Refining a minibinder against an XRE family transcriptional regulator

A phenylalanine on a strand, with an arginine next to it, is the landmark of this site on an XRE family transcriptional regulator from Eubacteriales. Around it lie strand residues, both oily and polar, and helices rich in charged side chains.

The target sequence is: MAKVTGEKRDSLSKVEKGLGVKELKFRLSFGAEDMHYPGEMISGCKLMEKCIDCCTEMCNIRDNGDGGLIVHTEADIVDSVHMLDAVEIICWSIKDGSRSRVYGYEMYKTSEYDQKTDRSEVFDEPVLAVKGTVVFVVDDPQ

The starting minibinder, 94 residues long, is: SRAEKIRALLKKQAEALLEAEKDYPGEEGLKQLREFAQSFVKAGDPSESTLRKAAAFAMENIQENLGDIEDPEFRKYYKEMQEVMDELRELLAQ

The predicted pose of the binder on its target:
Amino acid sequence: MAKVTGEKRDSLSKVEKGLGVKELKFRLSFGAEDMHYPGEMISGCKLMEKCIDCCTEMCNIRDNGDGGLIVHTEADIVDSVHMLDAVEIICWSIKDGSRSRVYGYEMYKTSEYDQKTDRSEVFDEPVLAVKGTVVFVVDDPQ
Amino acid sequence: SRAEKIRALLKKQAEALLEAEKDYPGEEGLKQLREFAQSFVKAGDPSESTLRKAAAFAMENIQENLGDIEDPEFRKYYKEMQEVMDELRELLAQ
């Protein structure tokens, strides 16, 4: 069992702290446009995209909003996620090079939605769905 | 209908988020929250039950992700989001 941790955003200012943050947590659900068909599993690529978007937020905070170019990622997708499942994403800084940024990410399901019954099961303990890493290269490092 | 009212409010929520995105273009979280709300504005003809659940998550995700941000410039945008959330909350209580 893993508890979802991470720092909520304290500020959206580009000059906030100057060095960025060490971790971020982000809460999401998936809508109809995130899947092929209502009730179908959200694609692994979409799950990774949302995790990496969280890491992009960290990169934007660290490097004053310009973001970076993704050059590498690897992930294990270890459980399914469906429309209107609730998830929390945590990402954290692994390495802060001169022009490279390495982030870890994990996605946890906190509840599952069943369209047939219109019911959600809220998990006592979040369920890991994705874990991975991503490497960005930034043109204008701060 | 109530479904139509929920969809209209989700559209207003997406519009409020979009205004914030214009001033905070590097904040991917705002984009993700907007895309969720928009996915139910444009999608087929979701049931009222599905829309009620979507509205609840839209509000919860906005509050959990953005509710503690203290930046005064951002709080102006959050106030608009909160007004829509208040309307949604009242509608969902009916």

The binder meets the target mainly through its helices 2 and 3 and the loop before helix 2. Nothing here is measured in a laboratory: structures and outcomes are both computed. Each round changes the current lead, the best design so far, and is judged against it.

Round 1. Problem: Describe how the Asn65Asp variant is predicted to bind compared with the starting design. Solution: Far more weakly, so the change is dropped. Binder Asn65, in helix 3, rests against target Phe26 and Arg27 and hydrogen bonds to the backbone of the latter. With aspartate, no reliable binding arrangement emerges. Aspartate is similar in shape but lacks the amide's hydrogen bond donor, which this backbone probably needs.

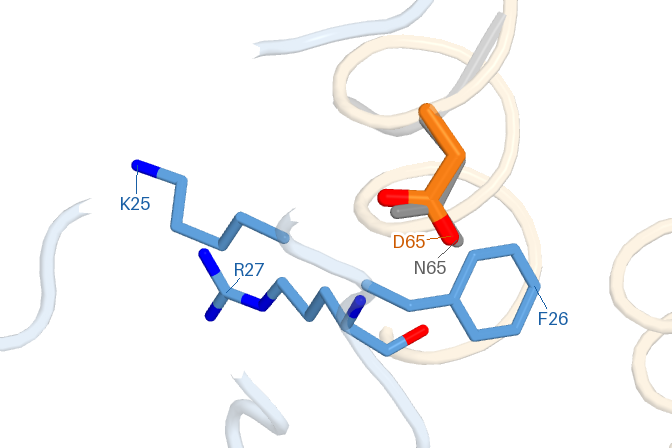
Asn65Asp laid onto the earlier pose, with the old side chain gray, the new one orange, and target Lys25, Phe26 and Arg27 blue. Here and below, any dashes link polar atoms that lie close in one sampled model; the description keeps to bonds found in a majority of the models.

Round 2. Problem: State whether Phe40Tyr is favourable or unfavourable for predicted binding. Solution: Strongly unfavourable. Binder Phe40, in helix 2, lies against target Gly31 and Leu84, whereas the tyrosine variant cannot be placed with confidence. The added hydroxyl may find neither room nor a polar partner there, and phenylalanine stays.

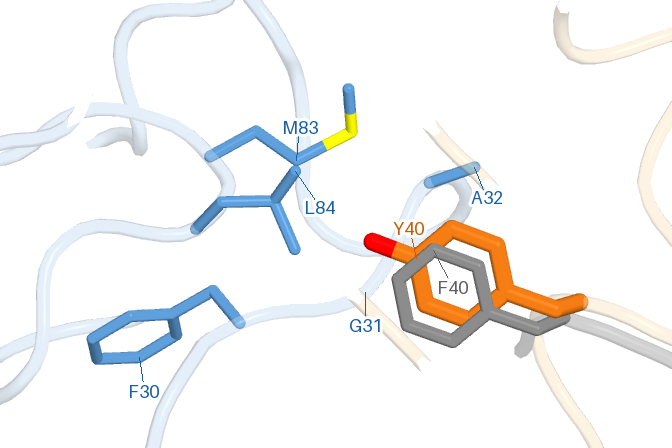
Phe40Tyr beside target Gly31, Met83 and Leu84.

Round 3. Problem: After Glu60Arg and Leu66Phe, is the binder expected to bind more or less avidly? Solution: Far less avidly, and neither is kept. In binder helix 3, Glu60 forms a salt bridge with target Arg27, while Leu66 only grazes target Arg9. The variant has no dependable pose. Setting arginine against arginine is a plausible cause, though the larger residue at 66 could contribute.

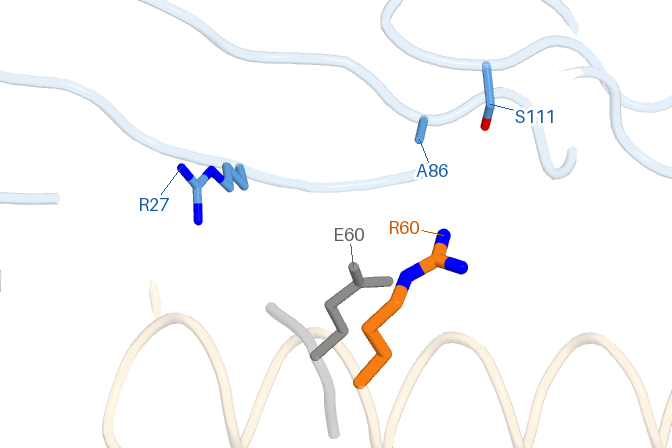
Glu60Arg near target Arg27, Ala86 and Ser111.

Round 4. Problem: What do Lys42Arg and Asp45Gly do to predicted affinity? Solution: They raise it, and both loop changes enter the current lead. Binder Lys42 hardly reaches target Glu33, but arginine lies against it and forms a salt bridge. Binder Gln32 also gains a hydrogen bond to the backbone of target Lys50. Position 45 has no lasting contact before or after, so the salt bridge is the likelier explanation, although neither change is tested alone.

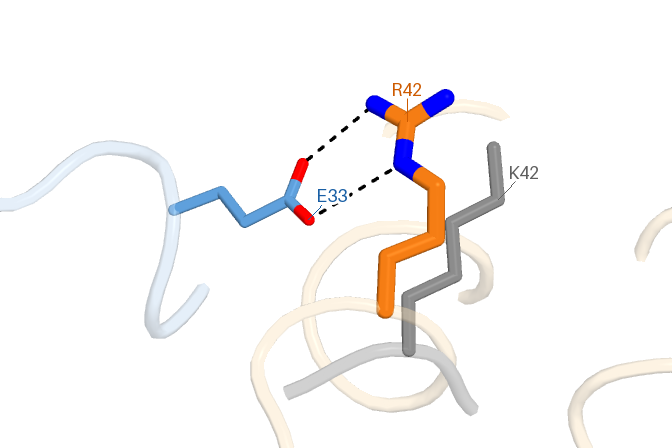
Lys42Arg beside target Glu33.

Round 5. Problem: Describe how the Glu27Ala variant is modelled to bind compared with the current lead. Solution: About equally well, so the lead stands. In the binder's loop, Glu27 touches target Leu12, hydrogen bonds to its backbone and sits near the like charge of target Glu57. Alanine retains only the packing. Relief from repulsion may offset the lost hydrogen bond.

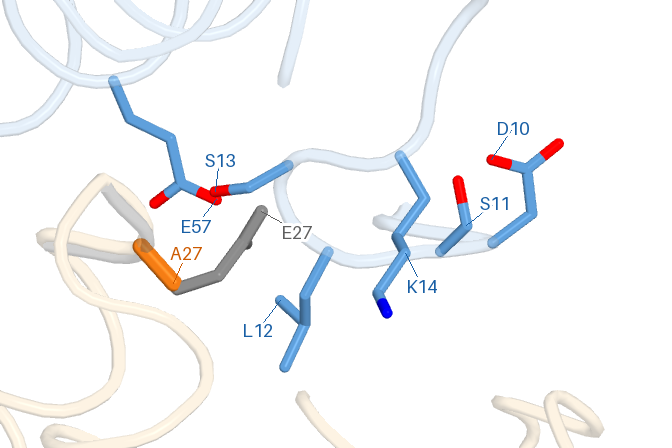
Glu27Ala near target Leu12 and Glu57.

Round 6. Problem: State whether Phe36Tyr with Phe57Met is favourable or unfavourable for computed binding. Solution: Strongly unfavourable, and both are discarded. Binder Phe36, in helix 2, covers target Ser29, Phe30, Gly31 and Leu84, while binder Phe57, in helix 3, meets target Ser29, Leu84 and Ala86. The variant's placement is uncertain. A buried hydroxyl, the loss of a flat ring, or both could be responsible.

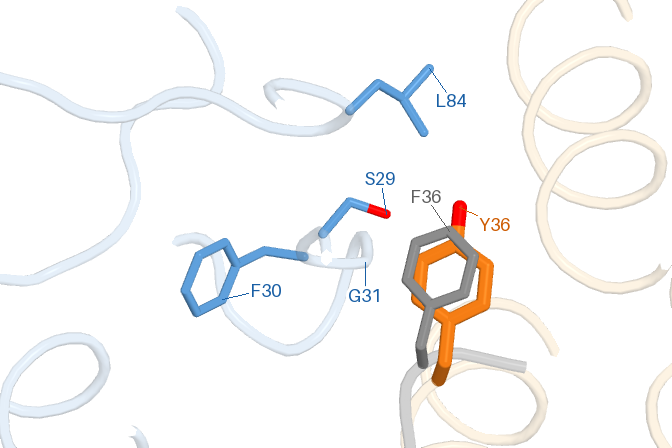
Phe36Tyr with target Ser29, Phe30, Gly31 and Leu84.

Round 7. Problem: After Phe57His, is the binder predicted to bind more or less avidly? Solution: Much less avidly, so the current lead is unchanged. Binder Phe57 sits against target Ser29, Leu84 and Ala86, and no convincing complex is found with histidine. In this design, the smaller, more polar ring may fail to make up for lost hydrophobic packing.

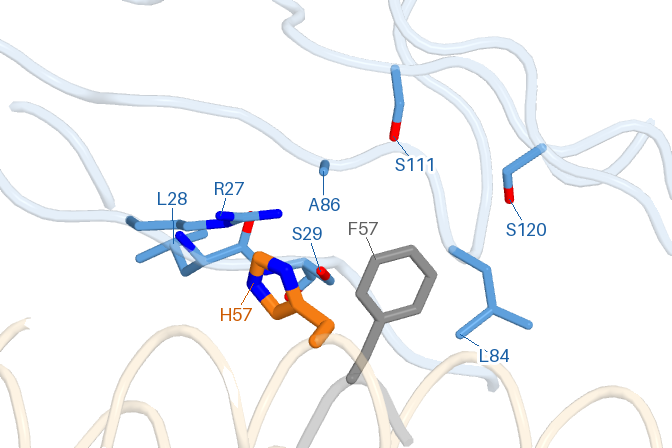
Phe57His laid onto the earlier pose, near target Ser29, Leu84 and Ala86.

Round 8. Problem: What do Tyr24Glu and Ala54Gln do to modelled affinity? Solution: They lower it sharply and are set aside. Binder Tyr24, in a loop, leans on target Arg9 and Leu12, and binder Ala54, in helix 3, just brushes target Leu84. The variant yields no trustworthy pose. Removing the ring or crowding the space around alanine might explain this, but the effects cannot be separated.

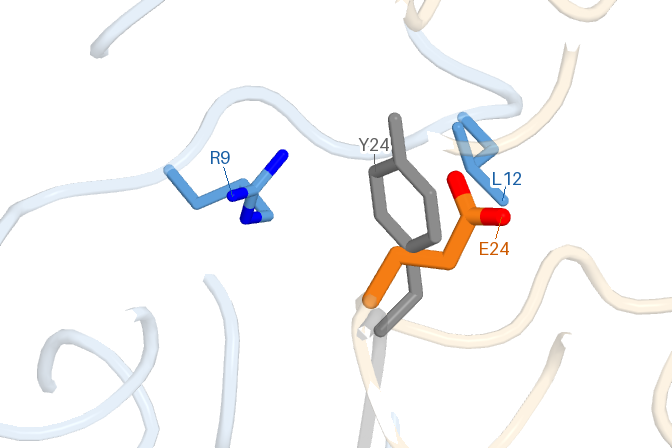
Tyr24Glu laid onto the earlier pose, near target Arg9 and Leu12.

Round 9. Problem: Describe how the Gly29Val variant is expected to bind compared with the current lead. Solution: More weakly, so it is not adopted. In binder helix 2, valine preserves glycine's backbone hydrogen bond to target Glu57 and adds contact with target Phe26. However, binder Leu33 and Asn65 both lose that ring, so the new packing seems to displace existing packing.

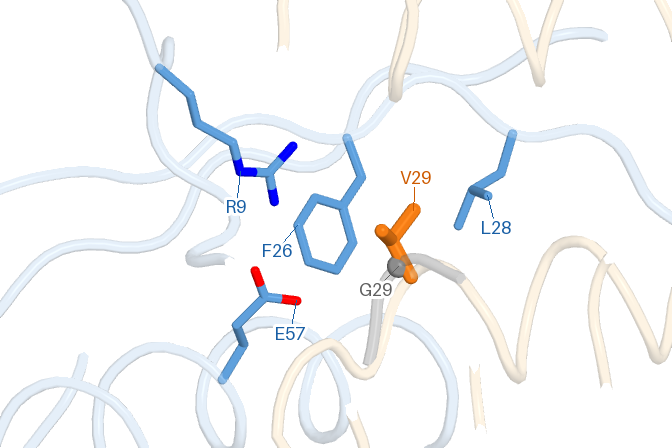
Gly29Val beside target Phe26, Leu28 and Glu57.

Round 10. Problem: State whether Glu27His with Ser49Lys is favourable or unfavourable for predicted binding. Solution: Very unfavourable, and neither is retained. Binder His27 touches target Leu12 and hydrogen bonds to target Glu57. In binder helix 3, Lys49 rests on target Asp118, which serine scarcely reaches. Contacts also appear with target Lys8 and Ser11, but binder Gly29 and Gln32 lose their hydrogen bonds to target Glu57 and Lys50. Those central bonds may matter more than the peripheral gains.

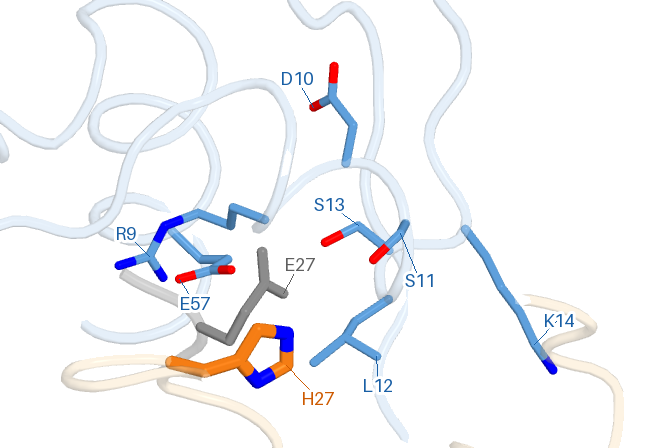
Glu27His near target Ser11, Leu12 and Glu57.

Round 11. Problem: After Asp23Glu and Lys53Arg, is the modelled binding more or less avid? Solution: Far less avid, so both are dropped. Binder Asp23, in helix 1, only skims target Lys3 and Arg9. Binder Lys53, in helix 3, lies along target Leu84 and Tyr113 and hydrogen bonds to target Ser120. Although both charges are preserved, the variant cannot be positioned reliably. Arginine's broader tip may fit poorly, but it is not tested alone.

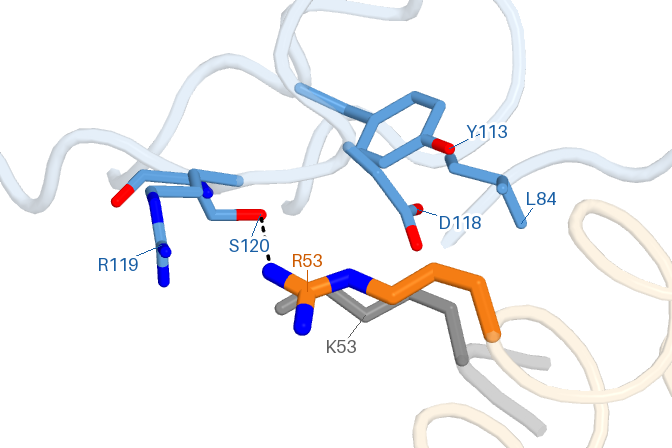
Lys53Arg among target Leu84, Tyr113, Asp118 and Ser120.

Round 12. Problem: What does Glu27Leu do to computed affinity? Solution: It raises it, and Leu27 joins the current lead. This binder position gives up its contacts with target Leu12 and settles against target Glu57, with no like charge to repel it. Alanine also removes the charge, without benefit, so leucine's extra packing probably makes the difference.

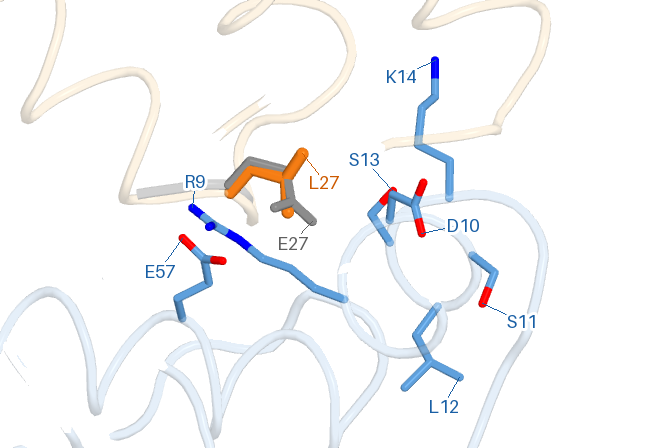
Glu27Leu near target Leu12, Lys14 and Glu57.

Round 13. Problem: Describe how the Leu33Asn variant is predicted to bind compared with the current lead. Solution: Far more weakly, so leucine stays. Binder Leu33, in helix 2, touches target Phe26, whereas asparagine makes no persistent contact. Binder Gln32 also loses that ring, and binder Leu27 and Gly29 lose their contacts with target Glu57. A polar amide beside the aromatic surface seems to unsettle this whole stretch.

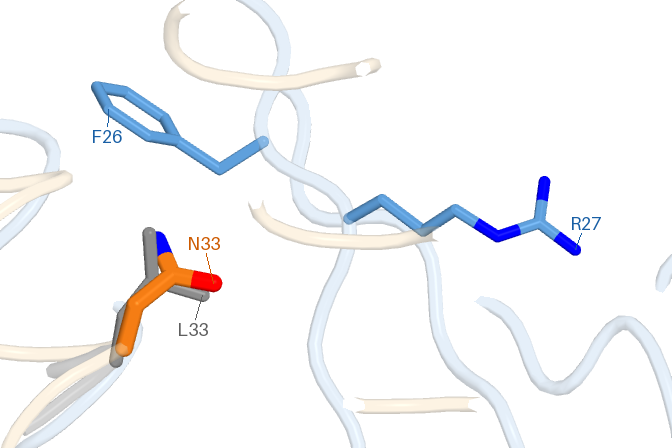
Leu33Asn beside target Phe26 and Arg27.

Round 14. Problem: State whether Phe57His, made on the current lead, is favourable or unfavourable for modelled binding. Solution: Favourable, and it is carried forward. Histidine keeps the packing against target Ser29 and Leu84 and adds hydrogen bonds to that serine and the leucine's backbone, which plausibly repay the cost of burying a polar ring. Binder Lys53 gains a salt bridge with target Asp118, while contacts with target Ala86 and Ala32 lapse. This variant differs from that of round 7 only by binder Leu27, so context matters, although the contacts do not show how the two positions are linked.

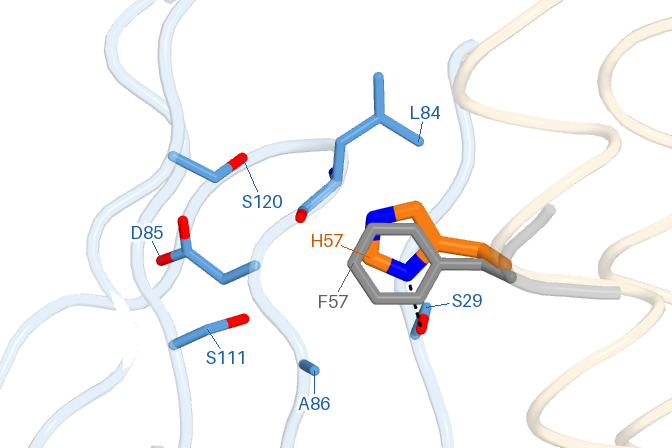
Phe57His with target Ser29, Leu84 and Ala86.

Round 15. Problem: After Leu27Arg, is the binder expected to bind more or less avidly? Solution: Apparently neither, so leucine remains. The binder's new arginine still lies against target Glu57 and adds a salt bridge to it. The cost of shedding water and ordering a flexible side chain may cancel that attraction.

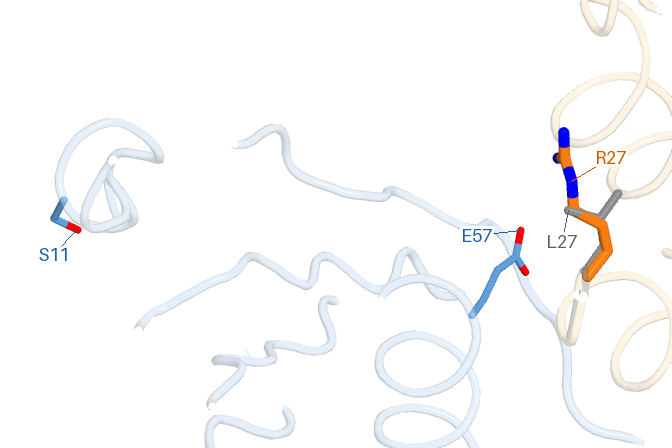
Leu27Arg near target Ser11 and Glu57.

Round 16. Problem: What do Pro25Ile and Leu27Glu do to predicted affinity? Solution: They lower it greatly and are discarded. In the binder's loop, Pro25 touches target Val4 and Leu27 touches target Glu57, but the variant has no well-defined pose. Losing proline may loosen the loop. Glutamate may also revive the repulsion, and it restores the binder's Glu27 and His57 combination that fares badly in round 7.

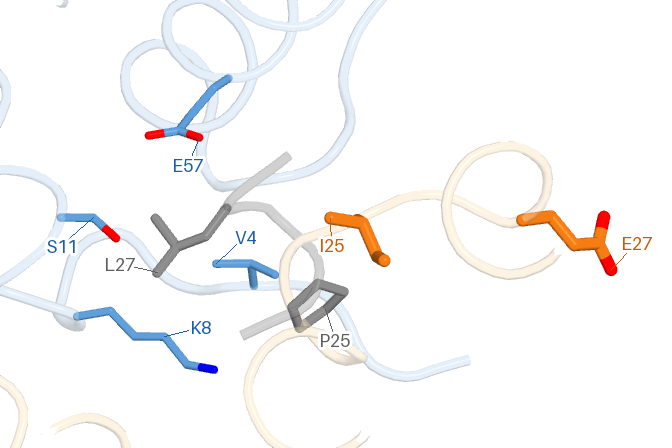
Pro25Ile and Leu27Glu laid onto the earlier pose, near target Val4 and Glu57.

Round 17. Problem: Describe how the Gly26Lys variant is computed to bind compared with the current lead. Solution: More weakly, so glycine is kept. Binder Lys26 preserves the loop's backbone hydrogen bond to target Asn60, adds packing against target Asn60 and Gly65, and hydrogen bonds to target Asn64. These gains do not explain the result. Perhaps the loop needs a backbone shape that glycine adopts more easily.

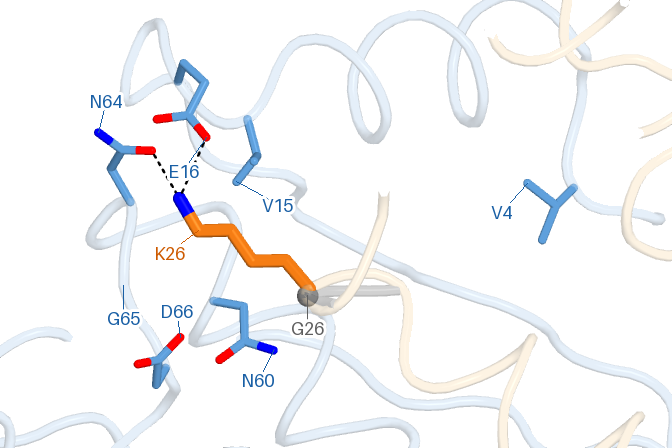
Gly26Lys beside target Asn60, Asn64 and Gly65.

Round 18. Problem: State whether Ile69Thr is favourable or unfavourable for predicted binding. Solution: Neither; it looks neutral and is not taken up. Binder Ile69, in a loop, has no stable contact in the current lead. Threonine reaches target Val4, as does binder Tyr24, while binder Leu27 and Leu66 meet target Met1. Contacts with a possibly mobile chain end may be worth little.

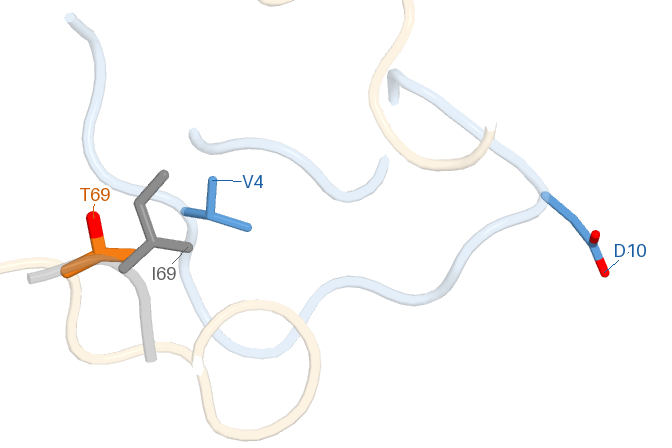
Ile69Thr near target Val4 and Asp10.

Round 19. Problem: After Gly29Val and Gln32Asp, is the binder predicted to bind more or less avidly? Solution: More avidly, it seems, and both are kept. In binder helix 2, Asp32 trades glutamine's hydrogen bond to the backbone of target Lys50 for a salt bridge with that lysine. It stays against target Leu28 and Asp53, despite the latter's like charge, and leaves target Phe26. Binder Val29 keeps its backbone bond to target Glu57 and meets the Phe26 ring, which binder Leu33 and Asn65 again lose. The shorter aspartate may make room for valine, but the lead has also changed since round 9, so credit cannot be assigned.

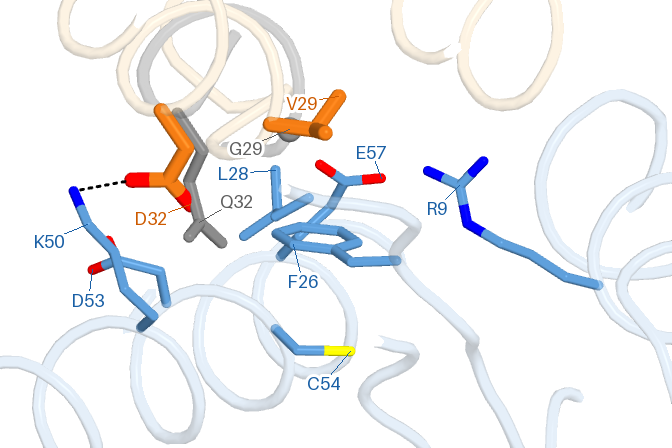
Gln32Asp and Gly29Val with target Phe26, Leu28, Lys50, Asp53 and Glu57.

The round 19 design is the best overall, with a confidently modelled interface and far better predicted binding than the start. It carries Glu27Leu, Gly29Val, Gln32Asp, Lys42Arg, Asp45Gly and Phe57His.

Its sequence is: SRAEKIRALLKKQAEALLEAEKDYPGLEVLKDLREFAQSFVRAGGPSESTLRKAAAHAMENIQENLGDIEDPEFRKYYKEMQEVMDELRELLAQ

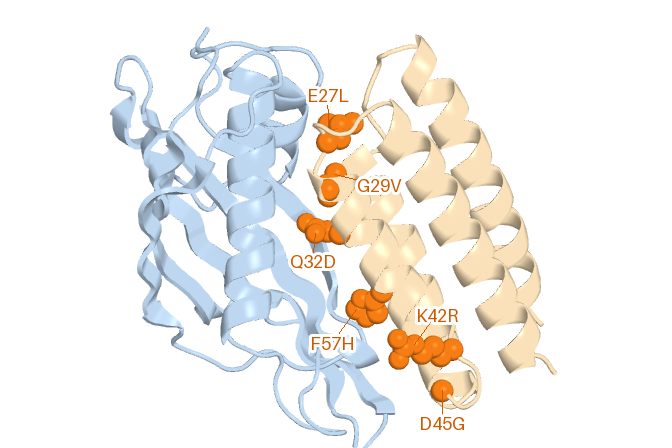
The final complex, with the target pale blue, the binder pale orange and side chains that differ from the start as orange spheres.

The predictions favour a hydrophobic core with well-placed polar partners around it. Binder Phe36 and Phe40 cover the patch around target Gly31, Met83 and Leu84. Near target Phe26, nonpolar side chains are favoured, first binder Leu33 and then, alongside Asp32, Val29. In binder helix 3, the amide of Asn65 bonds to the backbone of target Arg27, while binder His57 and Asn61 bond to target Ser29. Opposite charges complete the interface: binder Glu60 and Glu64 pair with target Arg27, binder Asp32 and Glu35 with target Lys50, binder Lys31 with target Asp53, and binder Arg42 with target Glu33.

In the binder's loop, the predictions favour glycine at 26 and leucine or arginine at 27, although Leu27 is not among the final design's steady contacts. They disfavour tyrosine at 40, asparagine at 33, aspartate at 65, and histidine at 57 while glutamate occupies 27. Extra contacts alone do not ensure better predicted binding, and each change has to be judged in the design that carries it.